Nanobody design against an Actinomycetota nuclear transport factor 2 family protein

The target was a nuclear transport factor 2 family protein from Actinomycetota, possibly a single domain of it: MTRVRAESSGGAMDPQKVLALCREHAGAEAEYDVERVLATLVAQPRFEFFPLRKHITGRASIEKFYREQYPKFGPTVAGYEVIGEWTNEIAALQEYTIDVTEADGSTTRYYVISMMPGDDETGLLTGERLYCDEGFVRALLGPLFDLLQPIV

The starting nanobody, numbered sequentially along its chain, was: QVQLVETGGGLVQAGGSLRLSCAASGSTSRIAINGWFRQAPGKEREFVATIIKSSGSTYYADSVKGRFTISRDNGKNMVYLQMHSLKPEDTAIYYCAATVVDYSDGLDFKSYWGQGTQVTVSS

Predicted structure:
């Protein structure tokens, strides 16, 4: 990972503000409030998935995910629990479990680490970086999984 | 703590219509989204339709778009699936689902499912 931000500029983000943005983002997702979700993100946000090493980038693609796919995924969530939260002047990180009712009716518990970097120039999140099982990414993105681009 | 009960299933001839109902009880004020899913014999459960409580926005599987309509009672305790132009391929157990959001101990959300109602479409 090569992204590094200088901490000493007058535009550095307060870690508590980064965490508040992360929490607003997650709450808006849970309420299916697409406008509030997008309001936490920079103009060209990027979602990255590891160890898969793929991404979806751009306002249009991410808006399509929240409007068209996420409402199909959300009702399949049987449980969700935040295990930990961390923050600094660069990013907020949430560790959580999420129980997904699979198409065969079984429930799978996934363990996810989601890192949400802040952008000190805009005061918004640049996107998300998820470290999680490919099975979770497939459940989350549905058909959009096939549109993911490689991280080079 | 949400309980969902589906009604309105039955046997109908191809081309016919049927209306499924989903009654919700318990902590229903915190429901964020309602949905219908279905499972045909020997097949995986599949998405049919959802409706977002706050915006009223609806989403449909391609296979039912234009034929099925999901709607929600203004009182927030009933969800409906109006089905028209039914095909034998629509034969399945139909399940109603709801996702509840809870902020009392940090953000939490959880989905509840009904027991299902059988829809059988004969040719």
């Amino acid at each position: 990972m090569t992204r590094v931000r200088a901490e000493s500029s007058g535009g550095a983000m307060d870690p508590q503000k980064v965490l508040a943005l992360c929490r607003e983002h997650a709450g808006a997702e849970a309420e299916y409030d697409v406008e509030r979700v997008l309001a936490t993100l920079v103009a060209q946000p990027r979602f990255e998935f590891f160890p898969l090493r793929k991404h979806i980038t751009g306002r249009a693609s991410i808006e399509k995910f929240y409007r068209e796919q996420y409402p199909k995924f959300g009702p399949t969530v049987a449980g969700y629990e935040v295990i930990g939260e961390w923050t600094n002047e660069i990013a907020a990180l949430q560790e959580y479990t999420i129980d997904v009712t699979e198409a065969d009716g079984s429930t799978t518990r996934y363990y996810v680490i989601s890192m949400m970097p802040g952008d000190d120039e805009t005061g918004l999140l640049t996107g998300e970086r998820l470290y999680c099982d490919e099975g979770f990414v497939r459940a989350l993105l549905g058909p959009l999984f096939d549109l993911l681009q490689p991280i080079v | 703590q949400v309980q969902l009960v589906e009604t309105g299933g039955g046997l109908v001839q191809a081309g016919g219509s049927l209306r499924l109902s989903c009654a919700a009880s318990g902590s229903t004020s915190r429901i964020a989204i309602n949905g219908w899913f279905r499972q045909a014999p020997g097949k995986e459960r599949e998405f049919v339709a959802t409706i977002i409580k706050s915006s009223g926005s609806t989403y449909y599987a391609d296979s039912v778009k234009g034929r099925f309509t999901i709607s929600r009672d203004n009182g927030k305790n009933m969800v409906y699936l109006q089905m028209h132009s039914l095909k034998p391929e629509d034969t399945a157990i139909y399940y109603c689902a709801a996702t509840v959001v809870d902020y009392s101990d940090g953000l939490d959300f959880k989905s509840y499912w009904g027991q299902g109602t059988q829809v059988t479409v004969s040719s």

All structures and outcomes here were computed, and none was tested by experiment.

Round 1 changed the binder's lysine 110 to arginine in CDR3, where the lysine only grazed the target's Val77 and Ala78. The replacement was expected to enhance affinity and became the incumbent, the design to beat. Arg110 rested on Ala78, perhaps because its broad guanidinium group covered more surface. Elsewhere, binder Thr99 reached target Tyr32, and binder Tyr103 gained a hydrogen bond to the backbone of target Gly27.

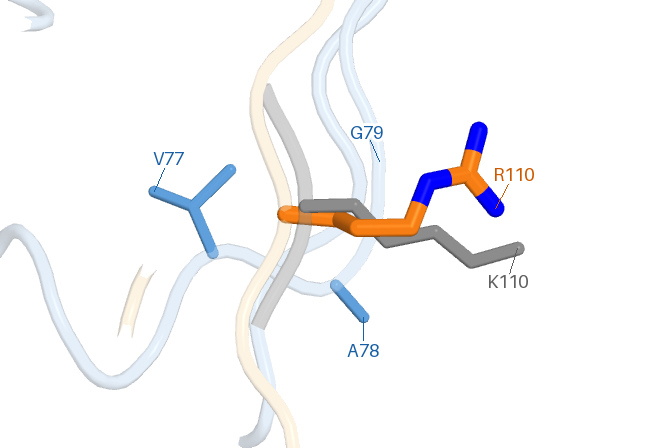
Lysine 110 to arginine near target Val77, Ala78 and Gly79, with the old side chain gray, the new one orange and target residues blue. Dashes in these pictures mark polar contacts in a single prediction; the text follows the consensus of the predictions, so the two can differ.

Round 2 combined aspartate 108 to serine with serine 111 to tyrosine, both in CDR3. Asp108 brushed target Tyr80, while Ser111 lay against Pro75 and hydrogen-bonded to the target backbone at Gly74, Pro75 and Val77. The calculation strongly disfavored the pair, and the incumbent stayed. No reliable pose emerged. A tyrosine ring may not fit where serine nestled against the backbone, though neither replacement was tested alone.

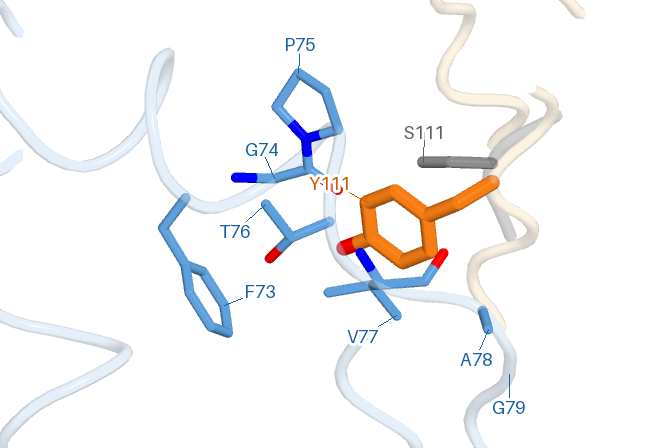
Serine 111 to tyrosine, overlaid on the earlier pose, beside target Phe73 through Gly79.

Round 3 made two CDR3 replacements, valine 101 to tryptophan and arginine 110 to glutamate. The valine touched the target's helical Ala30 and Glu31, and the arginine touched Ala78. The variant came out far behind in the prediction and was dropped. It could not be placed with confidence, leaving it unclear whether added bulk, reversed charge or both were responsible.

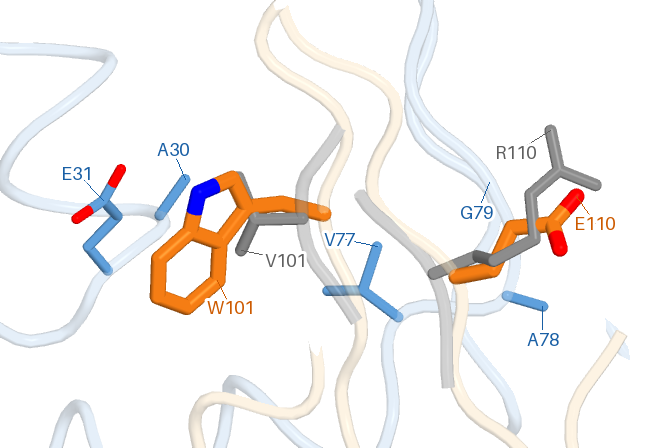
Valine 101 to tryptophan and arginine 110 to glutamate, overlaid on the earlier pose, near target Ala30, Glu31 and Ala78.

Round 4 changed tyrosine 103 to glycine. This CDR3 tyrosine leaned on target Glu31 and hydrogen-bonded to it and to the Gly27 backbone. The replacement was expected to reduce affinity sharply and was not kept. The model found no convincing binding mode, plausibly because glycine removed both ring and hydroxyl while loosening the loop.

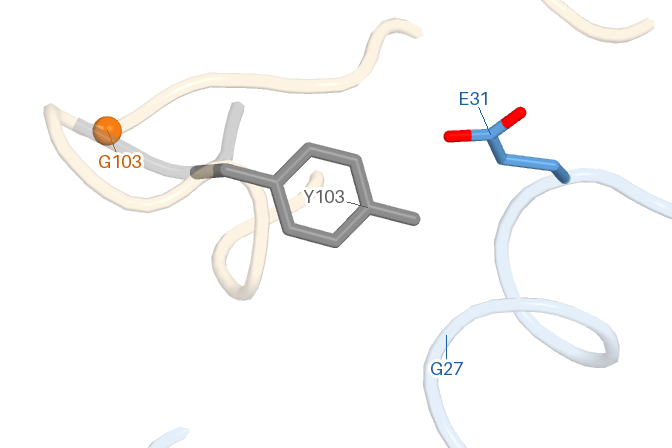
Tyrosine 103 to glycine, overlaid on the earlier pose, with target Gly27 and Glu31.

Round 5 tried phenylalanine 109 to tyrosine in CDR3, where the ring sat against target Ala30, Val77 and Tyr80. It came out behind in the prediction, so phenylalanine remained. Tyr109 kept those neighbors and added a backbone hydrogen bond with Tyr80. The contacts did not explain the setback, although burying a hydroxyl without a partner can be costly.

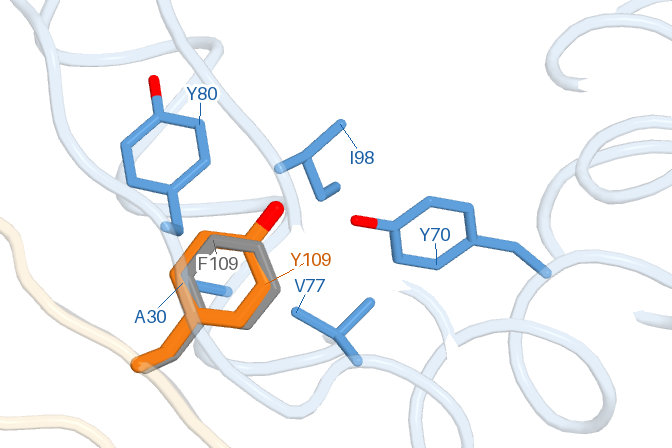
Phenylalanine 109 to tyrosine among target Ala30, Tyr70, Val77 and Tyr80.

Round 6 changed threonine 99 to aspartate, aspartate 108 to arginine and phenylalanine 109 to serine, all in CDR3. Thr99 contacted target Tyr32, Asp108 skimmed Tyr80, and Phe109 met Ala30, Val77 and Tyr80. The set was heavily disfavored by the calculation and discarded. Its pose was uncertain, but losing a large hydrophobic ring and putting a charge beside Tyr32 were both plausible costs.

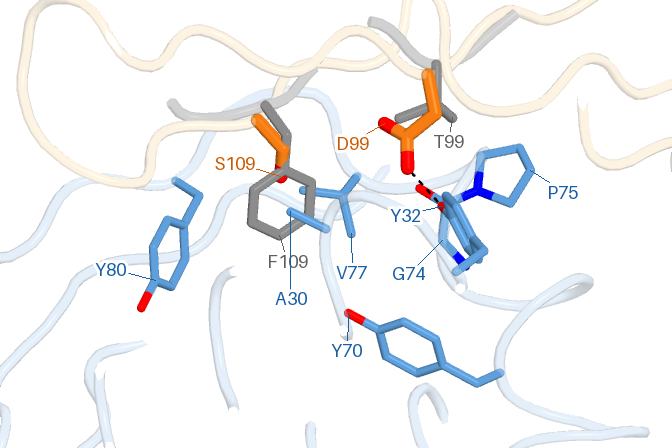
Phenylalanine 109 to serine and threonine 99 to aspartate, with target Ala30, Tyr32, Val77 and Tyr80.

Round 7 brought together isoleucine 52 to methionine and tyrosine 59 to glutamate in CDR2, and serine 111 to threonine in CDR3. Ile52 touched target Tyr32. Tyr59 lay along helical Arg67, Glu68 and Pro71, hydrogen-bonding to the Arg67 backbone, and Ser111 held the target backbone around Pro75. The variant fell far behind the incumbent in the prediction and was set aside. No dependable complex was modelled. Repulsion between the new glutamate and target Glu68 was one possible cause.

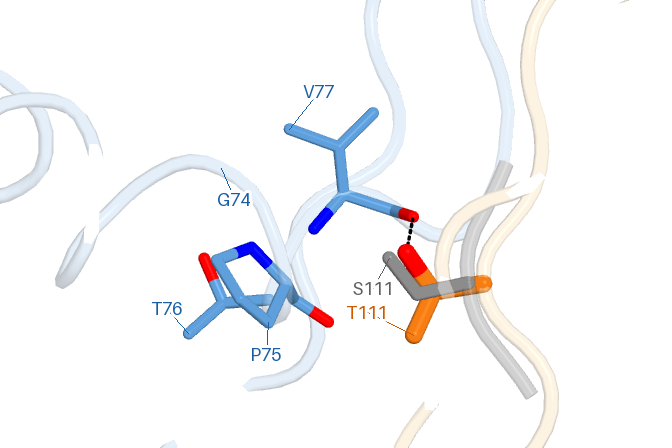
Serine 111 to threonine beside target Gly74, Pro75, Thr76 and Val77.

Round 8 paired isoleucine 33 to leucine in CDR1 with isoleucine 52 to threonine in CDR2. Both isoleucines touched target Tyr32, and Ile33 also met Pro71 and Pro75. The calculation favored the pair, which became the incumbent. The new residues kept the same partners. Nearby, binder Thr50 reached Pro71, and binder Ser54 touched Asp33 and hydrogen-bonded to the Tyr32 backbone. Binder Tyr59 lost its bond to Arg67, and the framework shed contacts with Thr76 and Ala103. The two replacements may together have let CDR2 settle closer to the Tyr32 loop.

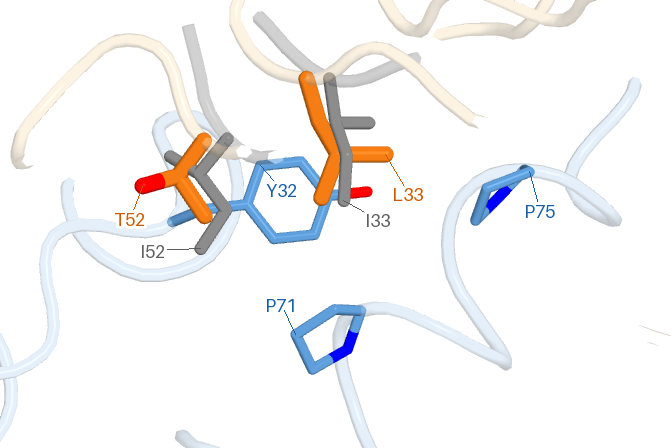
Isoleucine 33 to leucine and isoleucine 52 to threonine, with target Tyr32, Pro71 and Pro75.

Round 9 changed valine 101 to leucine and leucine 107 to asparagine in CDR3. Val101 touched target Ala30, while Leu107 covered Ala26, Gly27, Ala30 and Tyr80. Together they were expected to reduce affinity greatly, and neither was retained. Leu101 still met Ala30, but Asn107 only glanced off Tyr80. Binder Tyr103 lost its hold on Glu31, as did Ser54 on Asp33. A polar amide probably suited this nonpolar patch poorly, though its effect was not isolated.

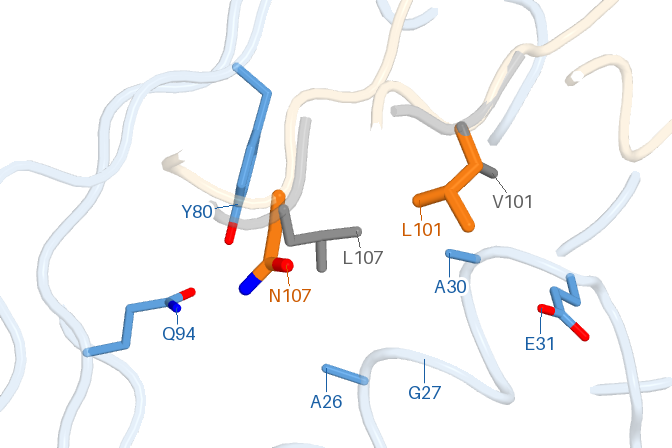
Leucine 107 to asparagine and valine 101 to leucine near target Ala26, Gly27, Ala30, Glu31 and Tyr80.

Round 10 tried phenylalanine 109 to leucine with serine 111 to valine. Phe109 bridged target Ala30, Val77 and Tyr80, and Ser111 bonded to the backbone at Gly74, Pro75 and Val77. The prediction put the variant well behind, leaving the incumbent in place. Leu109 gained a backbone bond with Tyr80 but no longer reached Val77. Val111 touched Val77 and Ala78 without any of serine's hydrogen bonds, and binder contacts around target Pro71 shifted. The lost ring and the lost hydroxyl could each have contributed.

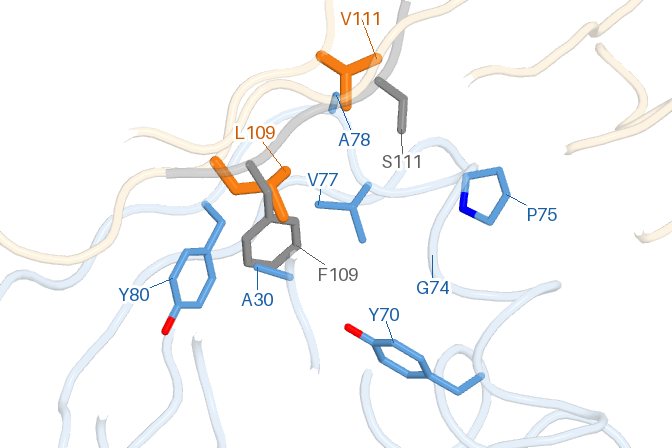
Phenylalanine 109 to leucine and serine 111 to valine, with target Ala30, Pro75, Val77, Ala78 and Tyr80.

Round 11 changed tyrosine 59 to isoleucine in CDR2, along with threonine 99 to valine and aspartate 108 to serine in CDR3. By then Tyr59 touched target Glu68 and Lys72, and Thr99 touched Tyr32, Gly74 and Pro75. Asp108 remained at the fringe of Tyr80. The trio came out ahead in the prediction and became the incumbent. Ile59 added Pro71, Val99 kept threonine's partners, and Ser108 lightly brushed Tyr80 and Glu81. Binder Phe109 gained a backbone bond with Tyr80, while binder Arg45 and Ser111 lost bonds to Ala103 and Gly74, respectively. Better nonpolar packing near the prolines and less negative charge near Glu81 may both have helped.

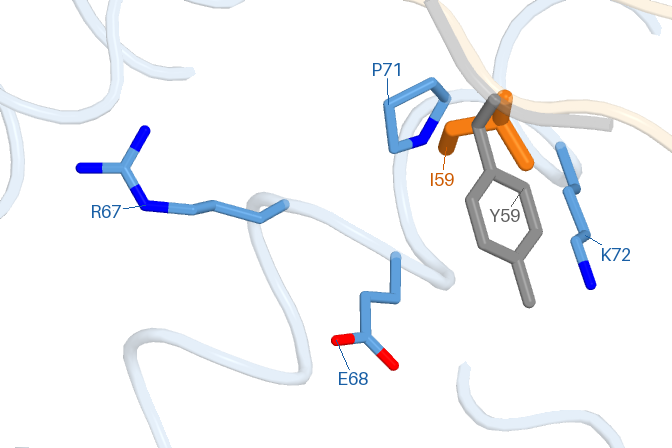
Tyrosine 59 to isoleucine against target Arg67, Glu68, Pro71 and Lys72.

Round 12 combined threonine 50 to lysine in CDR2 with tyrosine 103 to asparagine and leucine 107 to threonine in CDR3. Thr50 touched target Pro71, Tyr103 held Glu31, and Leu107 lay over Ala26, Ala30 and Tyr80. A large reduction in affinity was expected, and the set was rejected. Lys50 kept Pro71, but Asn103 found no stable partner, and Thr107 moved to Val82, pairing with its backbone. Binder Phe109 also left Ala30. New hydrogen bonds to the target backbone apparently could not make up for releasing this helix.

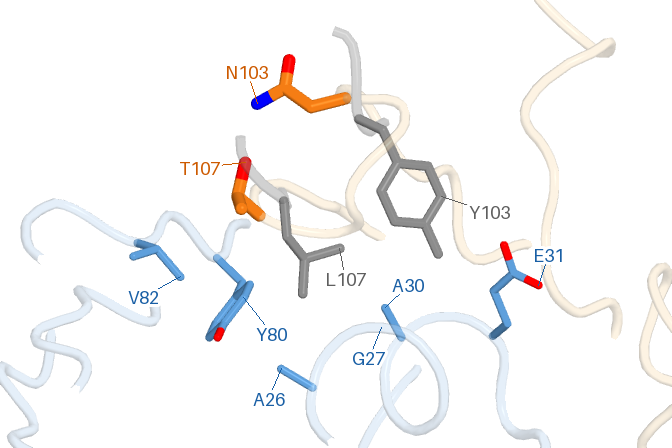
Leucine 107 to threonine and tyrosine 103 to asparagine near target Ala26, Ala30, Glu31, Tyr80 and Val82.

Round 13 applied phenylalanine 109 to tyrosine to the newer incumbent, whose Phe109 touched target Ala30, Val77 and Tyr80 and paired with the Tyr80 backbone. The prediction was essentially level, and phenylalanine stayed. Tyr109 preserved those contacts and hydrogen-bonded to target Tyr70. That partner, absent in round 5, may have just offset the cost of burying the hydroxyl.

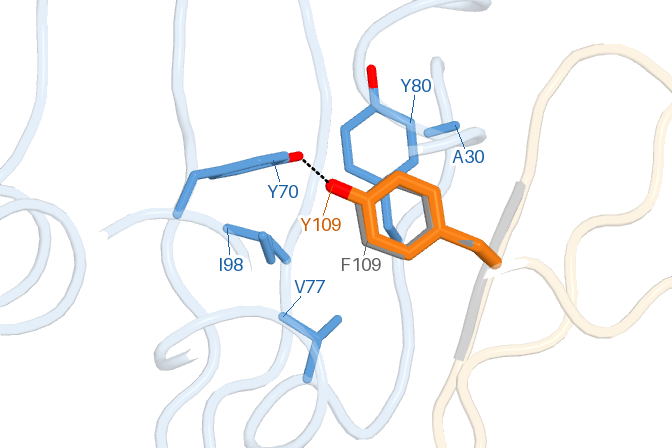
Phenylalanine 109 to tyrosine with target Ala30, Tyr70, Val77, Tyr80 and Ile98.

Round 14 changed tyrosine 103 to phenylalanine, serine 108 to valine and serine 111 to valine. Tyr103 hydrogen-bonded to target Glu31, Ser108 skirted Tyr80 and Glu81, and Ser111 bonded to the Pro75 and Val77 backbone. The calculation disfavored the combination by a wide margin, and it was dropped. Phe103 touched Gly27 and Glu31, and Val111 touched Pro75, but neither made hydrogen bonds. Val108 had no lasting contact, and binder Phe109 lost Ala30 and its backbone bond with Tyr80. The hydroxyls at 103 and 111 seemed the likeliest costly losses.

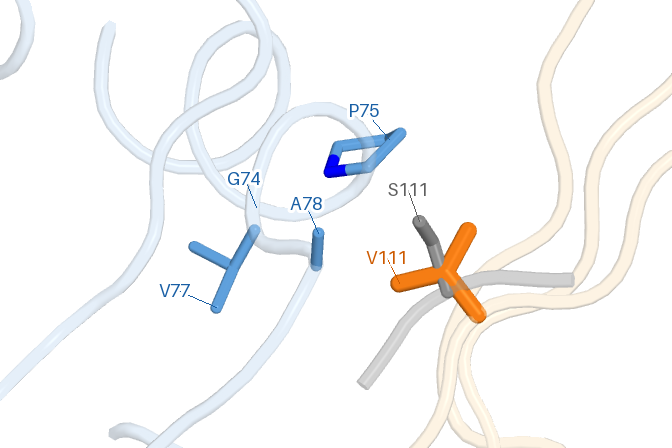
Serine 111 to valine beside target Gly74, Pro75, Val77 and Ala78.

Round 15 tested serine 111 to threonine alone, where serine rested on target Pro75 and bonded to the Pro75 and Val77 backbone. Expected affinity was about unchanged, so serine was retained. Thr111 kept those bonds and added one to Gly74, while binder Val99 lost Gly74 and binder Trp113 lost its bond to Pro75. A small hydroxyl-bearing residue seemed sufficient, suggesting that the CDR2 replacements mattered more in round 7.

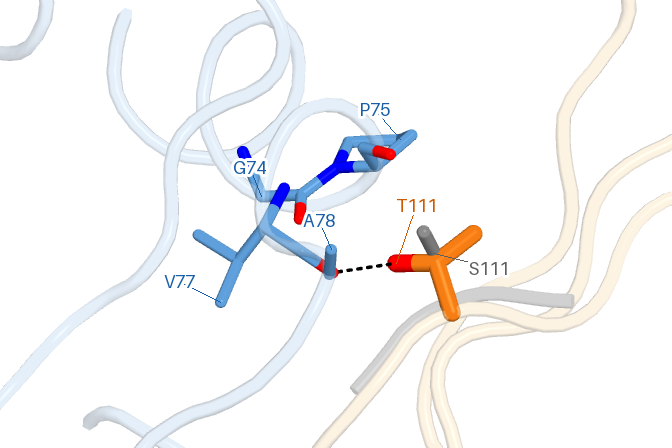
Serine 111 to threonine with target Gly74, Pro75, Val77 and Ala78.

The best design was the incumbent from round 11, carrying Leu33, Thr52, Ile59, Val99, Ser108 and Arg110. It came out far ahead of the start in the prediction, with a confidently modelled interface.

Its sequence was: QVQLVETGGGLVQAGGSLRLSCAASGSTSRIALNGWFRQAPGKEREFVATITKSSGSTIYADSVKGRFTISRDNGKNMVYLQMHSLKPEDTAIYYCAAVVVDYSDGLSFRSYWGQGTQVTVSS

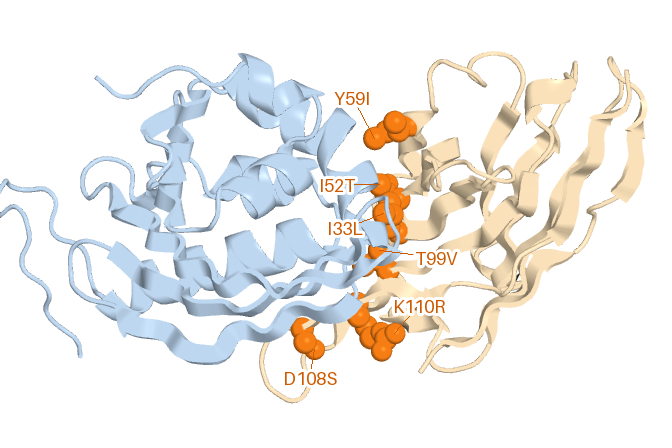
The final complex, with the target pale blue, the binder pale orange and side chains differing from the start as orange spheres.

The predictions favored nonpolar cover for the target's Tyr32, Pro71 and Pro75, supplied by binder Leu33, Ile59 and Val99, with small polar Thr52 and Ser54 beside the Tyr32 loop. Around target Ala26, Ala30, Val77 and Tyr80, they favored hydrophobic Val101 and Leu107 and an aromatic ring at 109, where phenylalanine matched or beat tyrosine. They also favored Tyr103 to engage target Glu31, serine or threonine at 111 to bond to the backbone around Pro75, and arginine over lysine at 110. Glycine at 103 was disfavored on its own. The other cautions came from combined replacements and were less certain: avoid losing the ring or hydroxyl at 103, polar residues at 107, nonaromatic residues at 109, tyrosine or valine at 111, larger residues at 101, and acidic residues at 59, 99 or 110.